The starting design is a nanobody modelled against a DUF2442 domain-containing protein from Caldilineaceae. Its binding and structures, like those of every mutant here, come from computation rather than experiment.

Target sequence: MLLHVTSVEVLDDFRLYVHFNNGEAGIADLMPELYGEVFEPLRNPDLFRKVYLTSRTIEWPNGADFAPEYLLSLVQNQEQVKA

Starting nanobody: QVKLEESGGGLVQAGGSLRLSCAASGRTISNFWMGWFRQTPGKERELVAAINRRGGRTHYADSVKGRFTISRDNAKSTVYLQMNSLKPEDTAVYYCAATDTYTGDDYWGPGTQVTVSS

Residues are numbered sequentially along each chain, without an antibody numbering scheme. The nanobody's CDR2 loop lies across target Asp65, Phe66 and Ala67 and reaches target Glu33 and Tyr70. CDR3 runs beside target Thr54 to Arg56, Trp33 of CDR1 rests on target Arg56 and Ala67, and the framework touches target Leu2 and Glu69. Each mutant is compared with its parent, the best design so far. Residues belong to the nanobody unless marked as the target's.

## Arg57His

Arg57 in CDR2 forms a salt bridge with target Glu33, hydrogen-bonds to the backbone of target Glu33 and Tyr35, and lies against target Tyr35, Phe39, Phe66 and Tyr70. Is the Arg57His mutant predicted to bind worse than the parent?

Result: Yes, far worse, and no reliable binding arrangement emerges. Histidine is shorter and mostly uncharged, so it probably cannot span the aromatic patch and reach the acid.

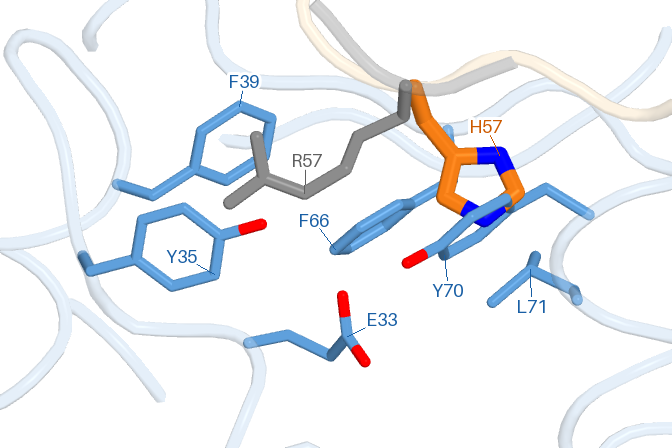
Arg57His laid onto the parent's pose near target Glu33, Tyr35, Phe39, Phe66 and Tyr70, with the old side chain gray, the new one orange and target residues blue. Only one of the repeated predictions is pictured each time, with dashes for its possible hydrogen bonds; only those that persist from model to model count as bonds in the text.

## Tyr102Glu

Tyr102 in CDR3 only grazes target Ser55. Does Tyr102Glu compromise predicted recognition of the target?

Result: No, recognition improves, and this mutant becomes the parent. Glutamate makes equally little contact, while Asp106 gains a hydrogen bond to target His4. A charged side chain may suit this peripheral spot better than a ring, but the contacts offer no clear explanation.

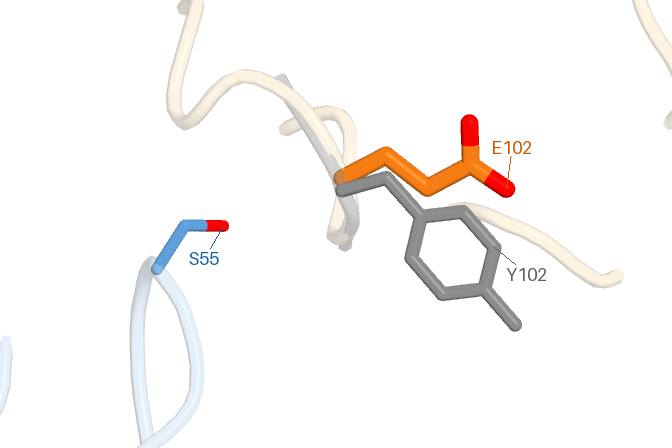
Tyr102Glu beside target Ser55.

## Thr101Tyr

Thr101 in CDR3 hydrogen-bonds to target Ser55 through its backbone. Is predicted binding worse or better with Thr101Tyr?

Result: Neither; it is about the same, so threonine stays. Tyrosine keeps the backbone bond, leans on target Thr54 and hydrogen-bonds to target Glu59. Meanwhile Trp33 trades target Leu2, Ala67 and Glu69 for target Thr54, Thr57 and Asp65, so gains and losses may cancel.

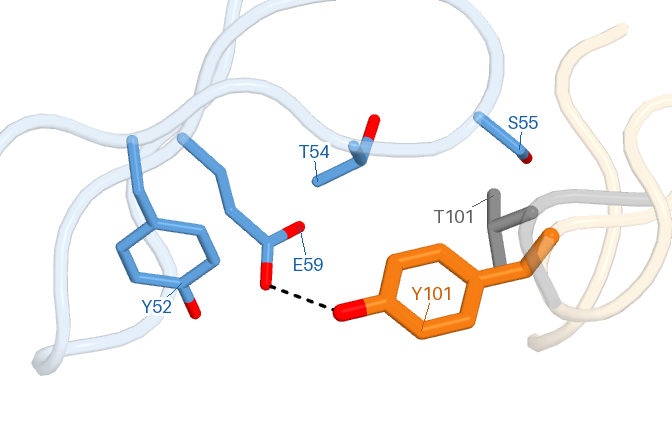
Thr101Tyr with target Tyr52, Thr54, Ser55 and Glu59.

## Trp33Tyr and Asp106Asn

In the parent, Trp33 touches target Leu2, Arg56, Ala67, Pro68 and Glu69. Asp106 in CDR3 touches target Leu2 and bonds to target His4. Does combining Trp33Tyr and Asp106Asn improve predicted binding, or is it a liability?

Result: It's a liability. Tyr33 bonds to target Thr54 and rests on target Arg56 and Thr57, but leaves the other four partners. Asn106 loses the bond to target His4. Either loss could be responsible.

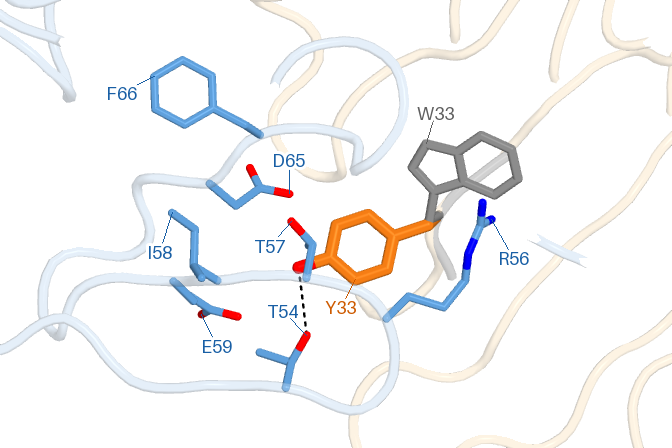
Trp33Tyr near target Thr54, Arg56, Thr57, Glu59 and Asp65.

## Thr58Ser

Thr58 in CDR2 just brushes target Tyr70. Does Thr58Ser help or hurt in the prediction?

Result: It hurts. Serine brushes the same residue, but Ala97 loses touch with target Leu2 and Asp106 loses its bond to target His4. Why removing one methyl group should do this is unclear.

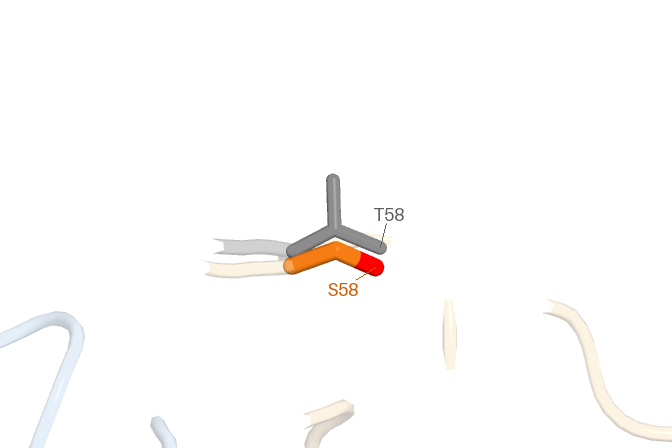
Thr58Ser, with no target residue near enough to draw.

## Ala50Ile

Ala50 in CDR2 sits against target Glu69. Is the Ala50Ile mutant expected to bind worse than the parent?

Result: Yes, much worse. Isoleucine reaches both target Ala67 and Glu69, and Trp33 loses those same two contacts, suggesting that the bulky side chains compete for space. Arg53 gains a salt bridge to target Asp65, while the backbone of Arg54 lets go of it.

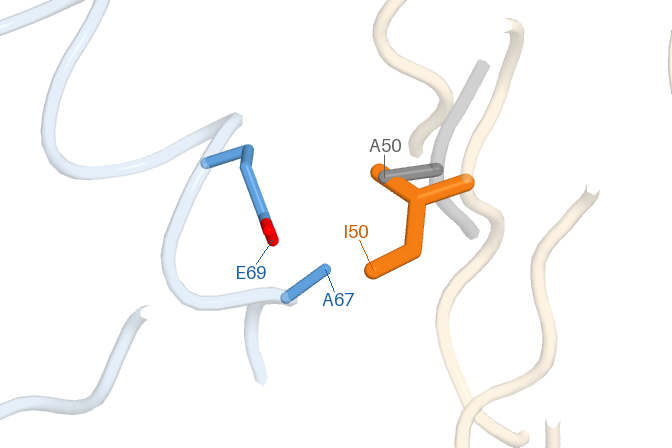
Ala50Ile against target Ala67 and Glu69.

## Ala50Ile and Thr58Ser

Ala50 again starts against target Glu69, and Thr58 at the edge of target Tyr70. Do Ala50Ile and Thr58Ser together compromise predicted recognition?

Result: Yes, severely. Ile50 again covers target Ala67 and Glu69, while Trp33 loses target Leu2 and Glu69. New salt bridges, from Arg53 to target Asp65 and from Asp106 to target Arg56, do not rescue the mutant. The apparent crowding persists.

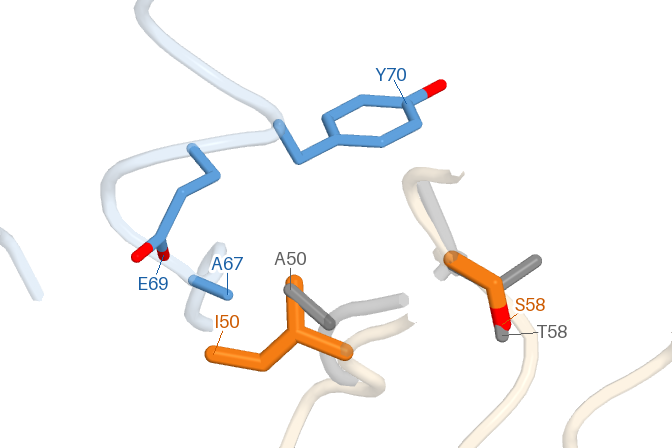
Ala50Ile and Thr58Ser with target Ala67, Glu69 and Tyr70.

## Arg57Tyr and Thr58Tyr

Arg57 links target Glu33 with the aromatic patch, while Thr58 hardly meets target Tyr70. Is modelled binding worse or better with Arg57Tyr and Thr58Tyr?

Result: Worse. Tyr57 still meets target Phe39 and Phe66 but gives up the salt bridge and both hydrogen bonds, and Tyr58 finds no lasting contact. As with histidine, a ring seems to do only part of arginine's job, though Thr58Tyr may share the blame.

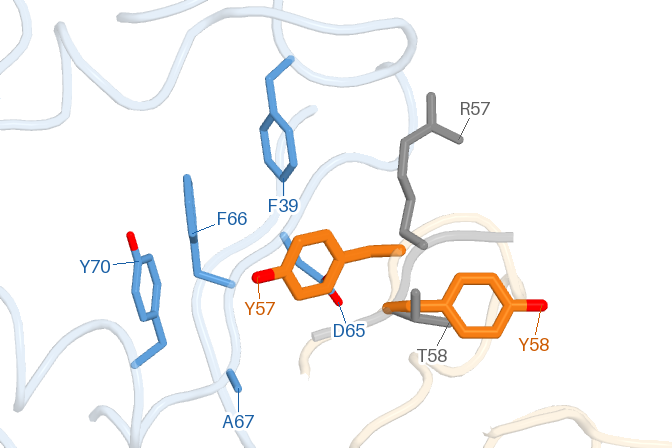
Arg57Tyr and Thr58Tyr, with the parent laid onto the new pose, near target Phe39, Asp65, Phe66, Ala67 and Tyr70.

## Asn52Pro and Asp100Gly

Asn52 in CDR2 hydrogen-bonds to the side chain and backbone of target Asp65 and touches target Phe66. The backbone of Asp100 in CDR3 bonds to target Ser55. Are Asn52Pro and Asp100Gly a predicted improvement or a liability?

Result: A major liability, leaving no trustworthy pose. Proline cannot donate hydrogen bonds, and glycine may loosen CDR3. Either could be the cause.

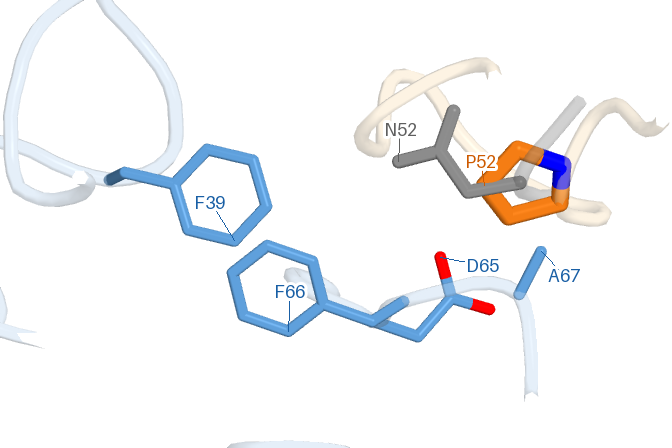
Asn52Pro near target Phe39, Asp65, Phe66 and Ala67.

## Trp33Tyr and Ala50Ile

Trp33 spreads over target Leu2, Arg56 and Ala67 to Glu69, sharing that last residue with Ala50. Are Trp33Tyr and Ala50Ile together predicted to help or hurt?

Result: They help, and both pass into the new parent. Tyr33 contacts target Arg56, Thr57, Ala67 and Pro68, while Ile50 covers target Ala67 and Glu69. Since Ala50Ile alone fared so poorly on the same parent, the smaller ring probably makes room for it. Arg53 gains bonds to target Gly63 and Asp65, but it did so with Ala50Ile alone too.

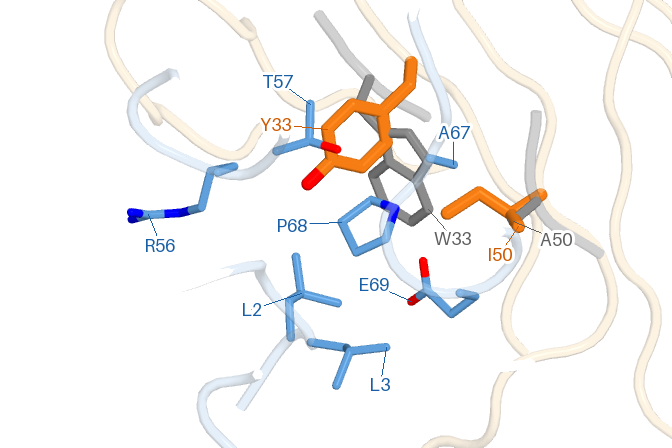
Trp33Tyr and Ala50Ile among target Arg56, Thr57, Ala67, Pro68 and Glu69.

## Arg53His

Arg53 in CDR2 now forms salt bridges with target Glu59 and Asp65 and bonds to the backbone of target Gly63. Is the Arg53His mutant a worse predicted binder than the parent?

Result: Yes, far worse, with no dependable placement on the target. Histidine likely lacks the reach and steady positive charge to hold two acids at once.

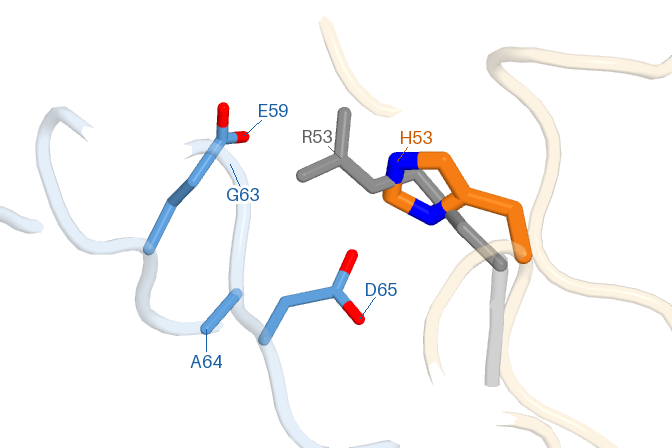
Arg53His near target Glu59, Gly63, Ala64 and Asp65.

## Thr58Ile and Gly104Tyr

Thr58 skims target Tyr70, and the backbone of Gly104 in CDR3 bonds to target Arg56. Do Thr58Ile and Gly104Tyr compromise computed recognition?

Result: Yes, badly, and no convincing complex forms. A large ring replacing glycine could crowd the target or distort the loop, but the effect of Thr58Ile cannot be separated out.

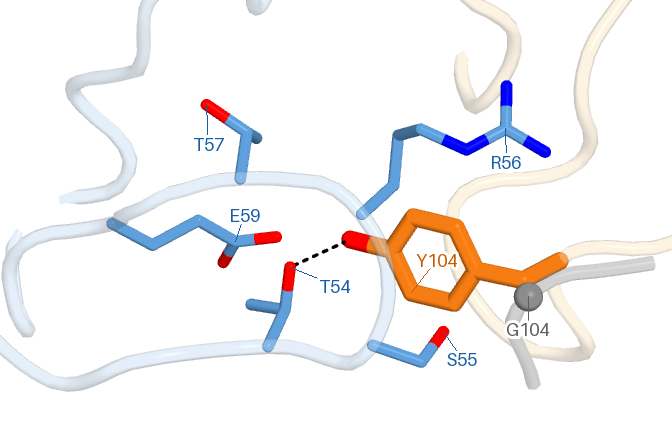
Gly104Tyr near target Thr54, Ser55, Arg56, Thr57 and Glu59.

## Arg53Trp and Thr101Ser

Arg53 bridges target Glu59 and Asp65. In this parent, Thr101 hydrogen-bonds to target Thr54, Ser55 and Glu59. Is predicted binding worse or better with Arg53Trp and Thr101Ser?

Result: Much worse, and the nanobody shifts. Trp53 keeps only a hydrogen bond to target Asp65, Ser101 only a backbone bond to target Ser55, and Tyr33 slips off target Ala67 and Pro68. Losing the positive charge is a plausible cause, as with Arg53His, though serine may contribute.

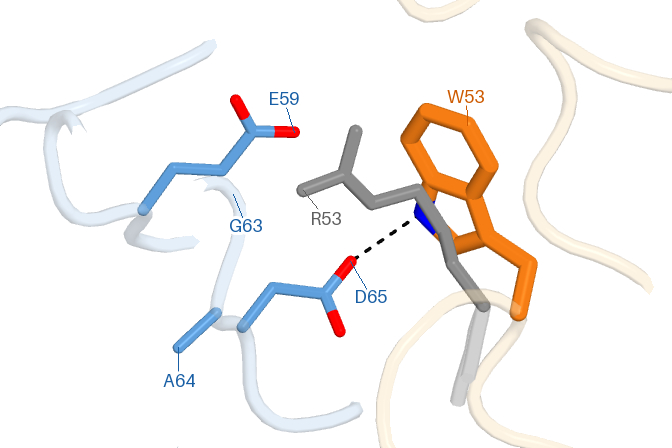
Arg53Trp near target Glu59, Gly63, Ala64 and Asp65.

## Thr58Ser and Asp106Asn

Thr58 remains at the fringe of target Tyr70, and Asp106 now touches only target Leu2. Does pairing Thr58Ser with Asp106Asn improve modelled binding, or is it a liability?

Result: It improves binding, and both are carried forward. The contacts are unchanged and do not explain the gain. Both substitutions appeared in poorer mutants earlier, so context seems to matter: this parent has no bond to target His4 left to lose.

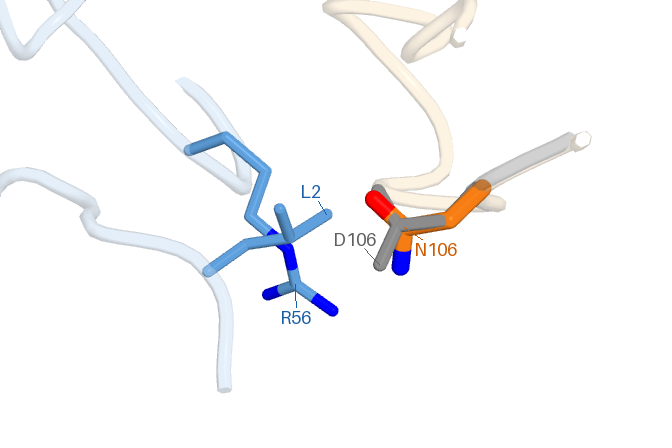
Asp106Asn near target Leu2 and Arg56.

## Ser30Thr

Ser30 in CDR1 has no consistent contact with the target. Is Ser30Thr expected to help or hurt?

Result: Neither, so serine stays. Threonine also stays clear of the target, which probably leaves its extra methyl group with little to affect.

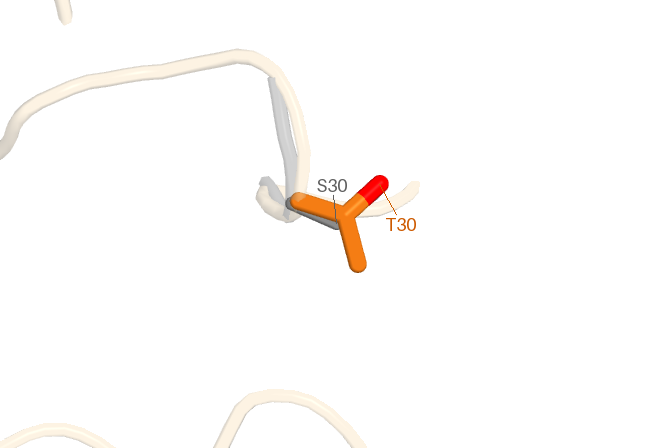
Ser30Thr, with no target residue close enough to show.

## Ile51Tyr

Ile51 in CDR2 makes no lasting target contact. Is the Ile51Tyr mutant predicted to bind worse than the parent?

Result: Yes, far worse, without a credible pose. This position usually faces into the nanobody, so a larger ring may disturb the loop carrying Asn52 and Arg53.

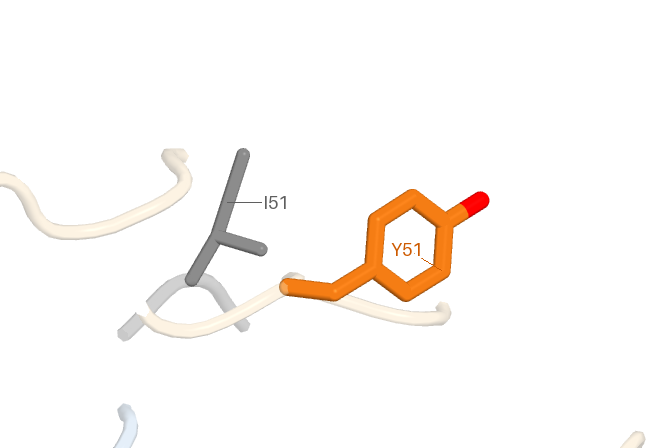
Ile51Tyr, with no target residue within drawing range.

## What this target wants

The best design carries Trp33Tyr, Ala50Ile, Thr58Ser, Tyr102Glu and Asp106Asn. It is predicted to bind far better than the start, with a confidently modelled interface.

Final nanobody: QVKLEESGGGLVQAGGSLRLSCAASGRTISNFYMGWFRQTPGKERELVAIINRRGGRSHYADSVKGRFTISRDNAKSTVYLQMNSLKPEDTAVYYCAATDTETGDNYWGPGTQVTVSS

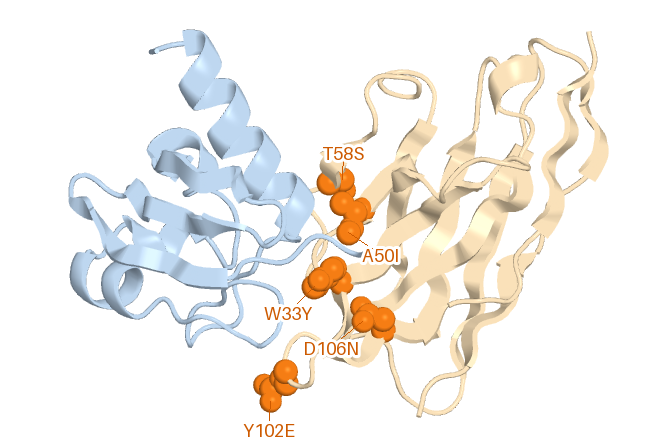
The final complex, with the target pale blue, the nanobody pale orange and the substituted side chains as orange spheres.

The predictions favor an interface built on CDR2. It has long, positive arginines at 53, for target Glu59 and Asp65, and at 57, for target Glu33 and the neighbouring aromatics. Asn52 adds a hydrogen bond to the backbone of target Asp65. Over target Ala67 to Glu69, they favor side chains matched in size, Tyr33 with Ile50.

CDR3 holds target Thr54 to Arg56 mainly through the backbones of Thr101, Glu102 and Gly104, while Phe37, Asn106 and Trp108 cover target Leu2. Glutamate is preferred to tyrosine at 102, despite ending up near the like-charged target Glu59. The small polar Ser58 and neutral Asn106 are favored as a pair in this setting.

The predictions argue against rings in place of either arginine, Ile50 beside Trp33, and tyrosine at 51. Proline at 52 and bulk at 104 also look risky, though each was tried only alongside another substitution.